The starting design is an antibody Fv modelled against an mRNA interferase.

Target: MDYQWNIFWADLNPVKGSEQAGIRPVLVVSEEAVNQALPIVTVLCITSLKPGRKIYPIEVMLTPEDSHLPQSSIVMAHQVRSISKDRLTGKCGYIDNDVCKEKIKNVIRLYLDLL

Starting design: VH: QVQLVQSGAEVKKPGASVKVSCKAFGYTFTDYYIHWVRQAPGQGLEWVGWILIDSGKTNYAQKFQGRVTMTRDTSISTAYMELSRLRSDDTAVYYCARLEWDSERQELSVYWGQGTMVTVSS VL: DIQMTQSPSSVSASVGDRVTIACRASQSDEIDINWYQQRPGKAPQLLIYALSFRPSGVPSRFSGSGSGTDFTLTINSLQPEDFATYYCQQLEGGIMTFGGGTKLEIK

This is the structural model for those sequences.
């Protein structure tokens, strides 16, 4: 089972405070050899694109062609979370475009202040 | 509110073509796939294909490859499915459908057109 | 590519019964399974998505579960309005693959 660059439904409940909650698509970004070795993965949360939604510098807009999700959506680098694999249910999308992957890596670098 | 309204019932002879329309209301038409799904009388659901409205890119089930063409006209928010070289076993209700995940409601929805009966008989 | 085999093709049951409908995928791993209910003459309605989640308005007597290639829809305490046909559906890369359907008939 491959995790990296796949999008899964995740149950993020229960949460505390201002943590992103609920059932939502998440993109696995953690490195695959580590994913295979540990019971956790690191994800970015995805939100649906609504009219008037601004795309911030730490976000990437994903078309249905980019994500294989049924609609345009936004992946958010500031919604990075390490979660148990047990929170993942079904694969609902994936990213197979190297240009798109590099955009996502770049917003992670920006958010986490990496070179 | 989201709604998909399809063209009316069609009766065709074998060998003809049919073009079914699906007009979308209440959402940004270009942000989604439109799926086409058919159901022969007394039979199960069968996926025909999808069209990506923005680019016009399509993906067809192998069974229909070469006989189906999906198009759209974004100026009138309408998707089309054309099936050629009709056979009697193409008699079915043809549905358009759109999936939506709403992050605020945390809910997946599927919106169906009302269906278009296509009857192929001599 | 992926084939969905649904069983049984029909089932007769009484009001109040527990009914289980099975769906098997031809390939394993990370399958996004939806379930639909279709009443005669109507378009299908989404019943369960992402394996086990119910949309608003779907009664709690419906539950989905499974792992690997084996998935089930369970109806606890069958009601008269549950008389319908049920389909499992895999969604992968935008491709919908439906099971053959299970017709639920009230005894």
């Amino acid at each position: 089972m491959d995790y990296q660059w796949n999008i899964f439904w995740a149950d993020l409940n229960p949460v505390k405070g201002s943590e992103q909650a609920g059932i939502r698509p998440v993109l696995v970004v953690s490195e695959e050899a580590v994913n295979q070795a540990l019971p956790i993965v690191t994800v970015l949360c995805i939100t649906s694109l609504k009219p008037g939604r601004k795309i911030y510098p730490i976000e990437v807009m994903l078309t249905p062609e980019d994500s294989h999700l049924p609609q345009s959506s936004i992946v958010m680098a500031h919604q990075v979370r390490s979660i148990s694999k047990d929170r993942l249910t079904g694969k609902c999308g994936y990213i197979d475009n190297d240009v798109c992957k590099e955009k996502i890596k770049n917003v992670i670098r920006l958010y986490l202040d990496l070179l | 509110q989201v709604q998909l309204v399809q063209s009316g019932a069609e009766v065709k002879k074998p060998g003809a073509s049919v073009k079914v329309s699906c007009k979308a209301f209440g959402y940004t038409f270009t942000d989604y796939y439109i799926h086409w799904v058919r159901q022969a009388p007394g039979q199960g659901l069968e996926w025909v294909g999808w069209i990506l409205i923005d680019s016009g890119k399509t993906n067809y089930a192998q069974k229909f490859q070469g006989r189906v063409t999906m198009t759209r006209d974004t100026s009138i928010s309408t998707a089309y499915m054309e099936l050629s070289r009709l056979r009697s076993d193409d008699t079915a209700v043809y549905y358009c459908a759109r999936l939506e995940w709403d992050s605020e409601r945390q809910e997946l929805s599927v919106y169906w057109g009302q269906g278009t009966m296509v009857t192929v008989s001599s | 590519d992926i084939q969905m085999t649904q069983s049984p093709s029909s089932v007769s049951a009484s009001v109040g019964d527990r009914v289980t409908i099975a769906c098997r995928a031809s390939q394993s791993d990370e399958i996004d399974i939806n379930w639909y209910q279709q009443r005669p003459g109507k378009a299908p309605q989404l019943l369960i998505y992402a394996l086990s989640f119910r949309p608003s308005g779907v009664p709690s007597r419906f539950s989905g579960s499974g792992s690997g290639t084996d998935f089930t829809l369970t109806i606890n305490s069958l009601q008269p309005e549950d008389f319908a046909t049920y389909y499992c559906q895999q969604l992968e890369g935008g491709i919908m693959t439906f099971g053959g359907g299970t017709k639920l008939e009230i005894k």

All structures and binding effects described here are computed, not measured. Numbering is sequential along each chain; binder residues are marked VH or VL.

VH Trp101 lies against target Trp9, Arg24, Pro25 and Ile46 to Ser48, while VH Ser103 hydrogen-bonds to target Thr47 and Ser48. VH Tyr33 rests on target Pro64 and Pro70, and CDR-L1 meets the target strands around Phe8 and Lys91.

## VH position 55

Problem: What does VH S55A do in CDR-H2?

Solution: Predicted binding is about the same. Serine only grazes target Glu65 and alanine makes no lasting contact, so the hydroxyl seems dispensable. The starting design stays.

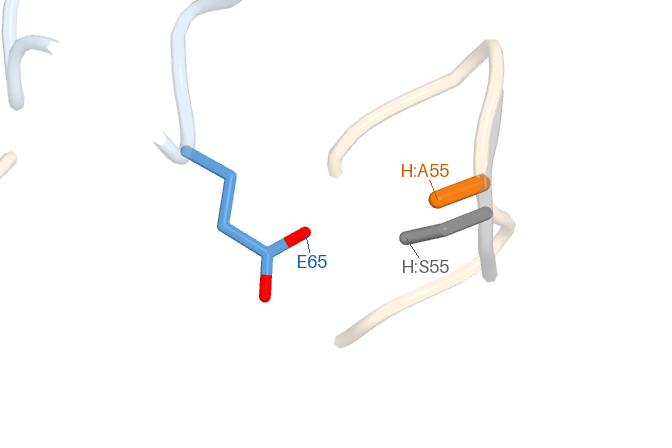
VH S55A beside target Glu65, with the old side chain gray, the new one orange and target residues blue. Each close-up shows one of several predicted models, with close polar atoms joined by dashes; the text goes by what most predictions agree on, which may be fewer bonds.

## VH position 33

Problem: How does VH Y33H fare in CDR-H1?

Solution: The modelled interaction hardly changes, and tyrosine stays. Both rings lie on target Pro64 and Pro70. A hydrogen bond to the Pro64 backbone goes, as does VH Leu52's contact with that proline, but a new backbone bond to Pro70 may compensate.

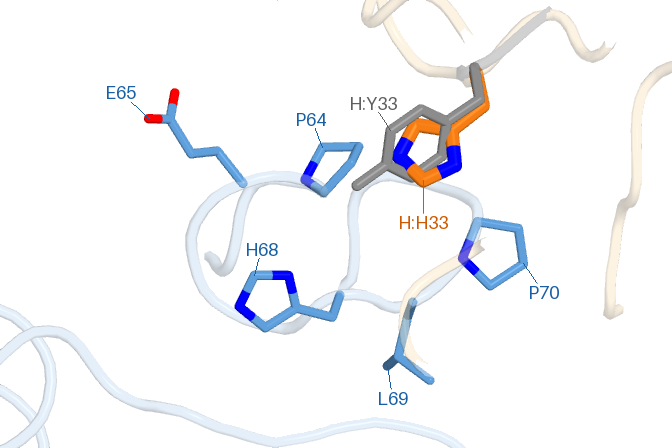
VH Y33H with target Pro64, Glu65 and Pro70.

## VH position 106

Problem: What follows from VH Q106T in CDR-H3?

Solution: Expected affinity is similar, so the edit is dropped. Glutamine contacts target Gly22 and hydrogen-bonds to the Ile23 backbone, which the shorter threonine scarcely reaches. VH Tyr33 also loses its hydrogen bond. The contacts do not explain why these losses are tolerated.

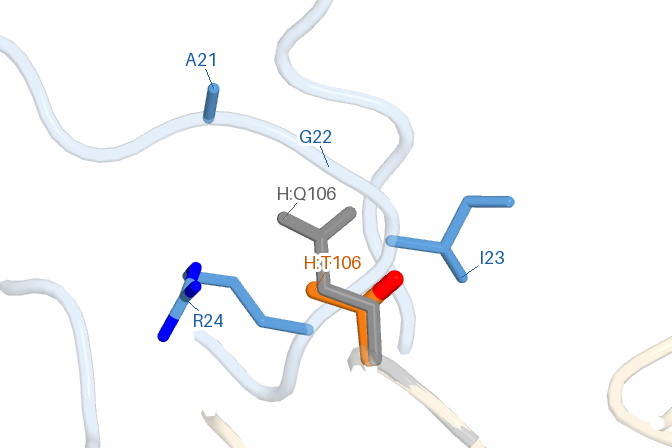
VH Q106T beside target Ala21 to Arg24.

## VH position 32

Problem: Does VH Y32I in CDR-H1 matter?

Solution: This candidate is predicted to bind about as tightly and is not kept. Either side chain rests against target Gln71, suggesting that this contact needs no aromatic ring.

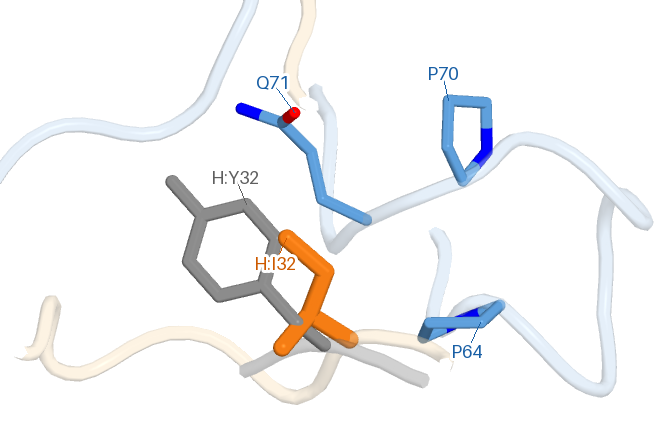
VH Y32I near target Pro70 and Gln71.

## VL position 94

Problem: What happens when VL G94M adds a side chain in CDR-L3?

Solution: Predicted binding is much stronger, making this the best design so far. Glycine merely brushes target His68, whereas methionine lies against both His68 and Pro70. Its flexible, nonpolar chain probably buries these loop rings, outweighing lost packing between VH Asp31 and target Ser72.

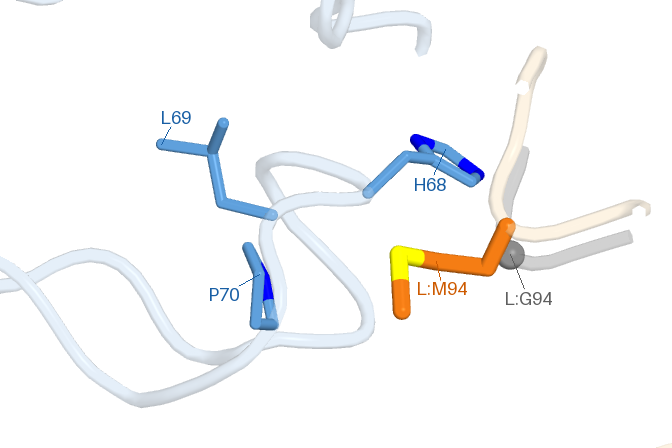
VL G94M with target His68, Leu69 and Pro70.

## VH position 103

Problem: With methionine in place, how does VH S103Q in CDR-H3 compare?

Solution: It is predicted to bind far more weakly, so serine stays. Serine packs and hydrogen-bonds with target Thr47 and Ser48. Glutamine retains the Thr47 contacts and a bond to the Ser48 backbone, but loses its other Ser48 bonds and packing. It is probably too long for this close fit. VL Glu30 also loses its backbone bond to target Lys91.

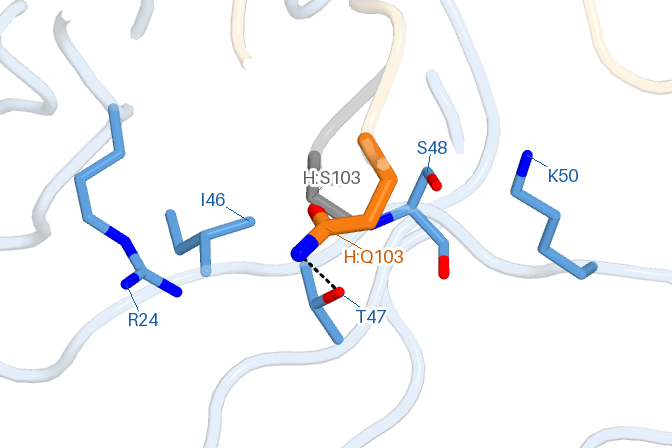
VH S103Q beside target Thr47 and Ser48.

## VL positions 29 and 93

Problem: What comes of VL D29I/G93I, in CDR-L1 and CDR-L3?

Solution: The pair is expected to reduce affinity sharply and is discarded. The aspartate lightly touches target Met1, and the glycine target His68 and Tyr94. The candidate cannot be placed reliably on the target, so its contacts are unknown and neither edit can be singled out.

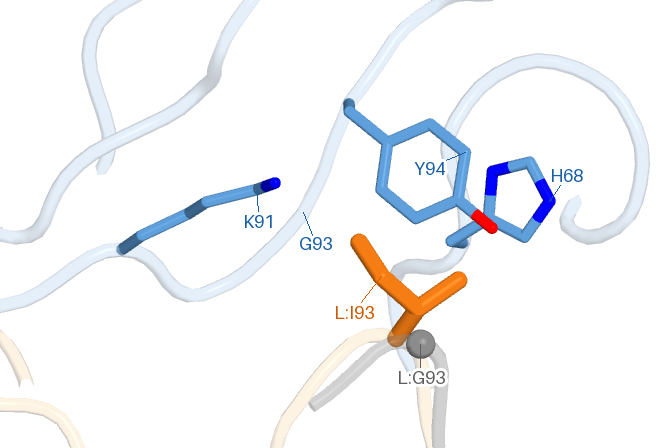
VL G93I, overlaid on the earlier design's pose, near target His68, Lys91 and Tyr94.

## VL position 31

Problem: What is the effect of VL I31S in CDR-L1?

Solution: The modelled interaction gets weaker, and isoleucine stays. Isoleucine skims target Thr89 and Gly90; serine skims Lys91, to which VL Asp32 gains a backbone bond. These contacts leave the decline unexplained, though the larger side chain may support the loop's shape.

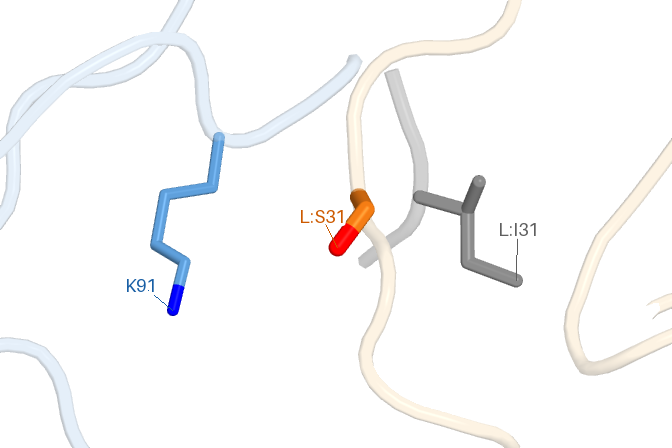
VL I31S beside target Lys91.

## VH position 31

Problem: Does removing a CDR-H1 charge with VH D31S change anything?

Solution: Predicted binding stays level, and the edit is dropped. Aspartate now has only glancing contacts, while serine meets target Pro64 and forms a backbone bond with Ser72. These additions apparently count for little.

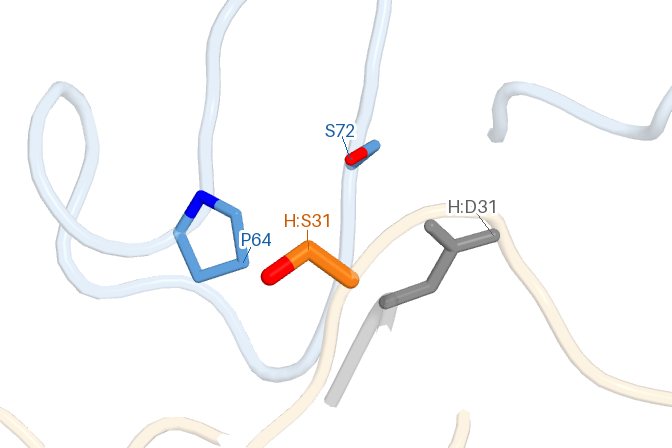
VH D31S with target Pro64 and Ser72.

## VH position 54 and VL position 30

Problem: How does VH D54G/VL E30I fare, in CDR-H2 and CDR-L1?

Solution: This candidate is predicted to bind more tightly, and both edits carry forward. VH position 54 has no stable contact either way. VL Ile30 keeps glutamate's contacts with target Met1, Phe8 and Lys91 and adds Leu88, Thr89 and Gly90. VH Asp31 and VL Asp32 also gain packing. Isoleucine plausibly suits this partly nonpolar patch, but neither edit is tested alone.

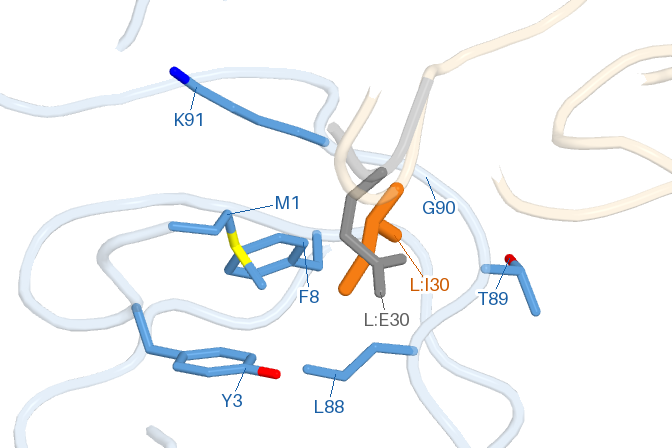
VL E30I among target Met1, Phe8 and Leu88 to Lys91.

## VL position 29

Problem: What does an aromatic ring bring to CDR-L1 in VL D29F?

Solution: Expected affinity barely moves, so aspartate stays. Phenylalanine keeps the contact with target Met1 and adds Tyr3 and Phe8. Why the extra packing brings no gain is unclear.

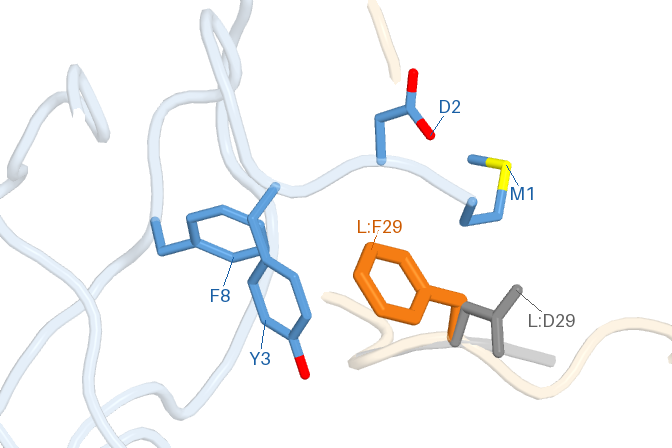
VL D29F near target Met1, Tyr3 and Phe8.

## VH position 101

Problem: What happens when VH W101I shrinks a CDR-H3 side chain?

Solution: Predicted binding is about equal, and tryptophan stays. Of its broad packing, isoleucine keeps only target Trp9, but retains the Gln71 bond and adds Pro70 packing and a bond to Ser48. VH Asp102 loses its salt bridge to target Lys50 and VH Ser103 loses some bonds, perhaps offset by new packing from VH Gln106 and VL Phe53.

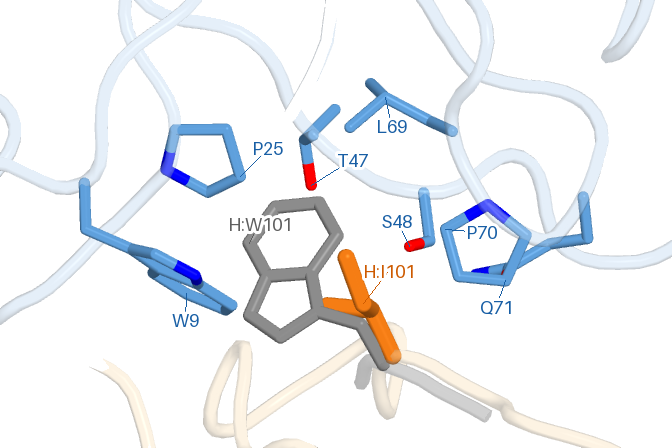
VH W101I with target Trp9, Ser48, Pro70 and Gln71.

## VL position 32

Problem: How does swapping acid for amide with VL D32N affect CDR-L1's contribution?

Solution: The edit is predicted to strengthen binding and is kept. Asparagine preserves the hydrogen bond to target Trp9 and the packing against Gly90 and Cys92, and adds Lys91. A neutral amide may be easier to bury here than a charge.

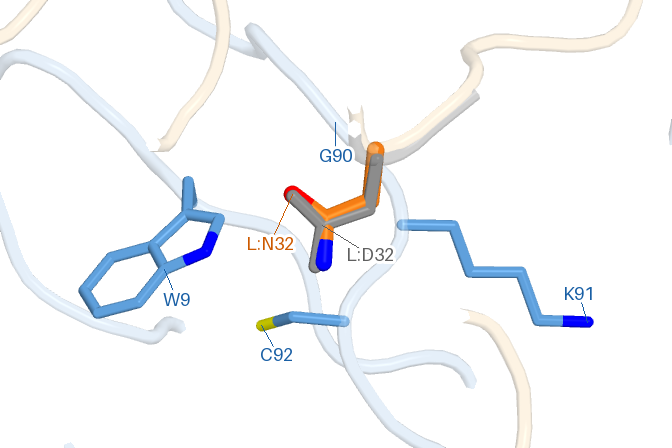
VL D32N beside target Trp9 and Gly90 to Cys92.

## VH positions 29 and 99

Problem: What results from VH F29Y/L99Q, in CDR-H1 and CDR-H3?

Solution: The modelled interaction is essentially unchanged, and neither edit is kept. Tyrosine holds target Leu49 but trades Lys50 for Gln71, while glutamine lies on Pro70 as leucine does. Together, the more polar side chains seem tolerated.

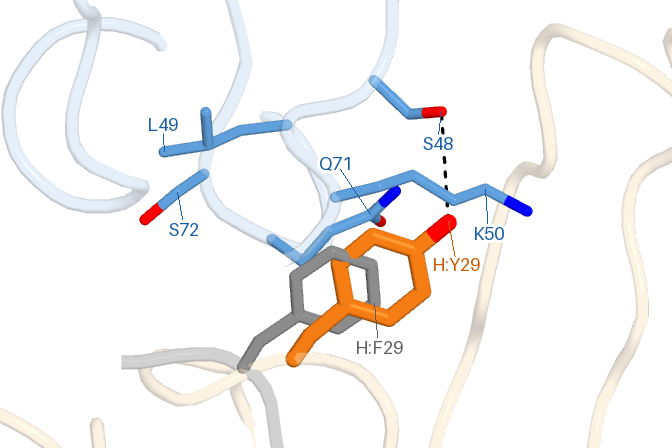
VH F29Y near target Leu49, Lys50 and Gln71.

## What the predictions favor

The best design overall carries VH D54G and VL E30I/D32N/G94M. It is predicted to bind much more tightly than the start, with a confidently modelled interface.

Final design: VH: QVQLVQSGAEVKKPGASVKVSCKAFGYTFTDYYIHWVRQAPGQGLEWVGWILIGSGKTNYAQKFQGRVTMTRDTSISTAYMELSRLRSDDTAVYYCARLEWDSERQELSVYWGQGTMVTVSS VL: DIQMTQSPSSVSASVGDRVTIACRASQSDIININWYQQRPGKAPQLLIYALSFRPSGVPSRFSGSGSGTDFTLTINSLQPEDFATYYCQQLEGMIMTFGGGTKLEIK

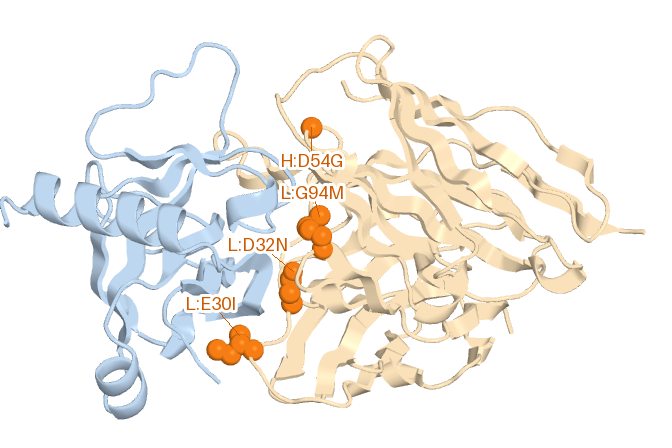
The final complex, with the target pale blue, the binder pale orange and side chains that differ from the start as orange spheres.

The predictions favor methionine at VL 94 against target His68 and Pro70, a small hydrogen-bonding serine at VH 103 against target Thr47 and Ser48, and a neutral amide at VL 32 beside target Trp9. Nonpolar isoleucine at VL 30 is favored too, at least alongside VH Gly54. VH 33 and 101 supply packing but tolerate histidine and isoleucine, respectively.

They disfavor glutamine at VH 103, serine at VL 31 and paired isoleucines at VL 29 and 93. Extra contacts alone, as at VL 29, do not ensure stronger predicted binding.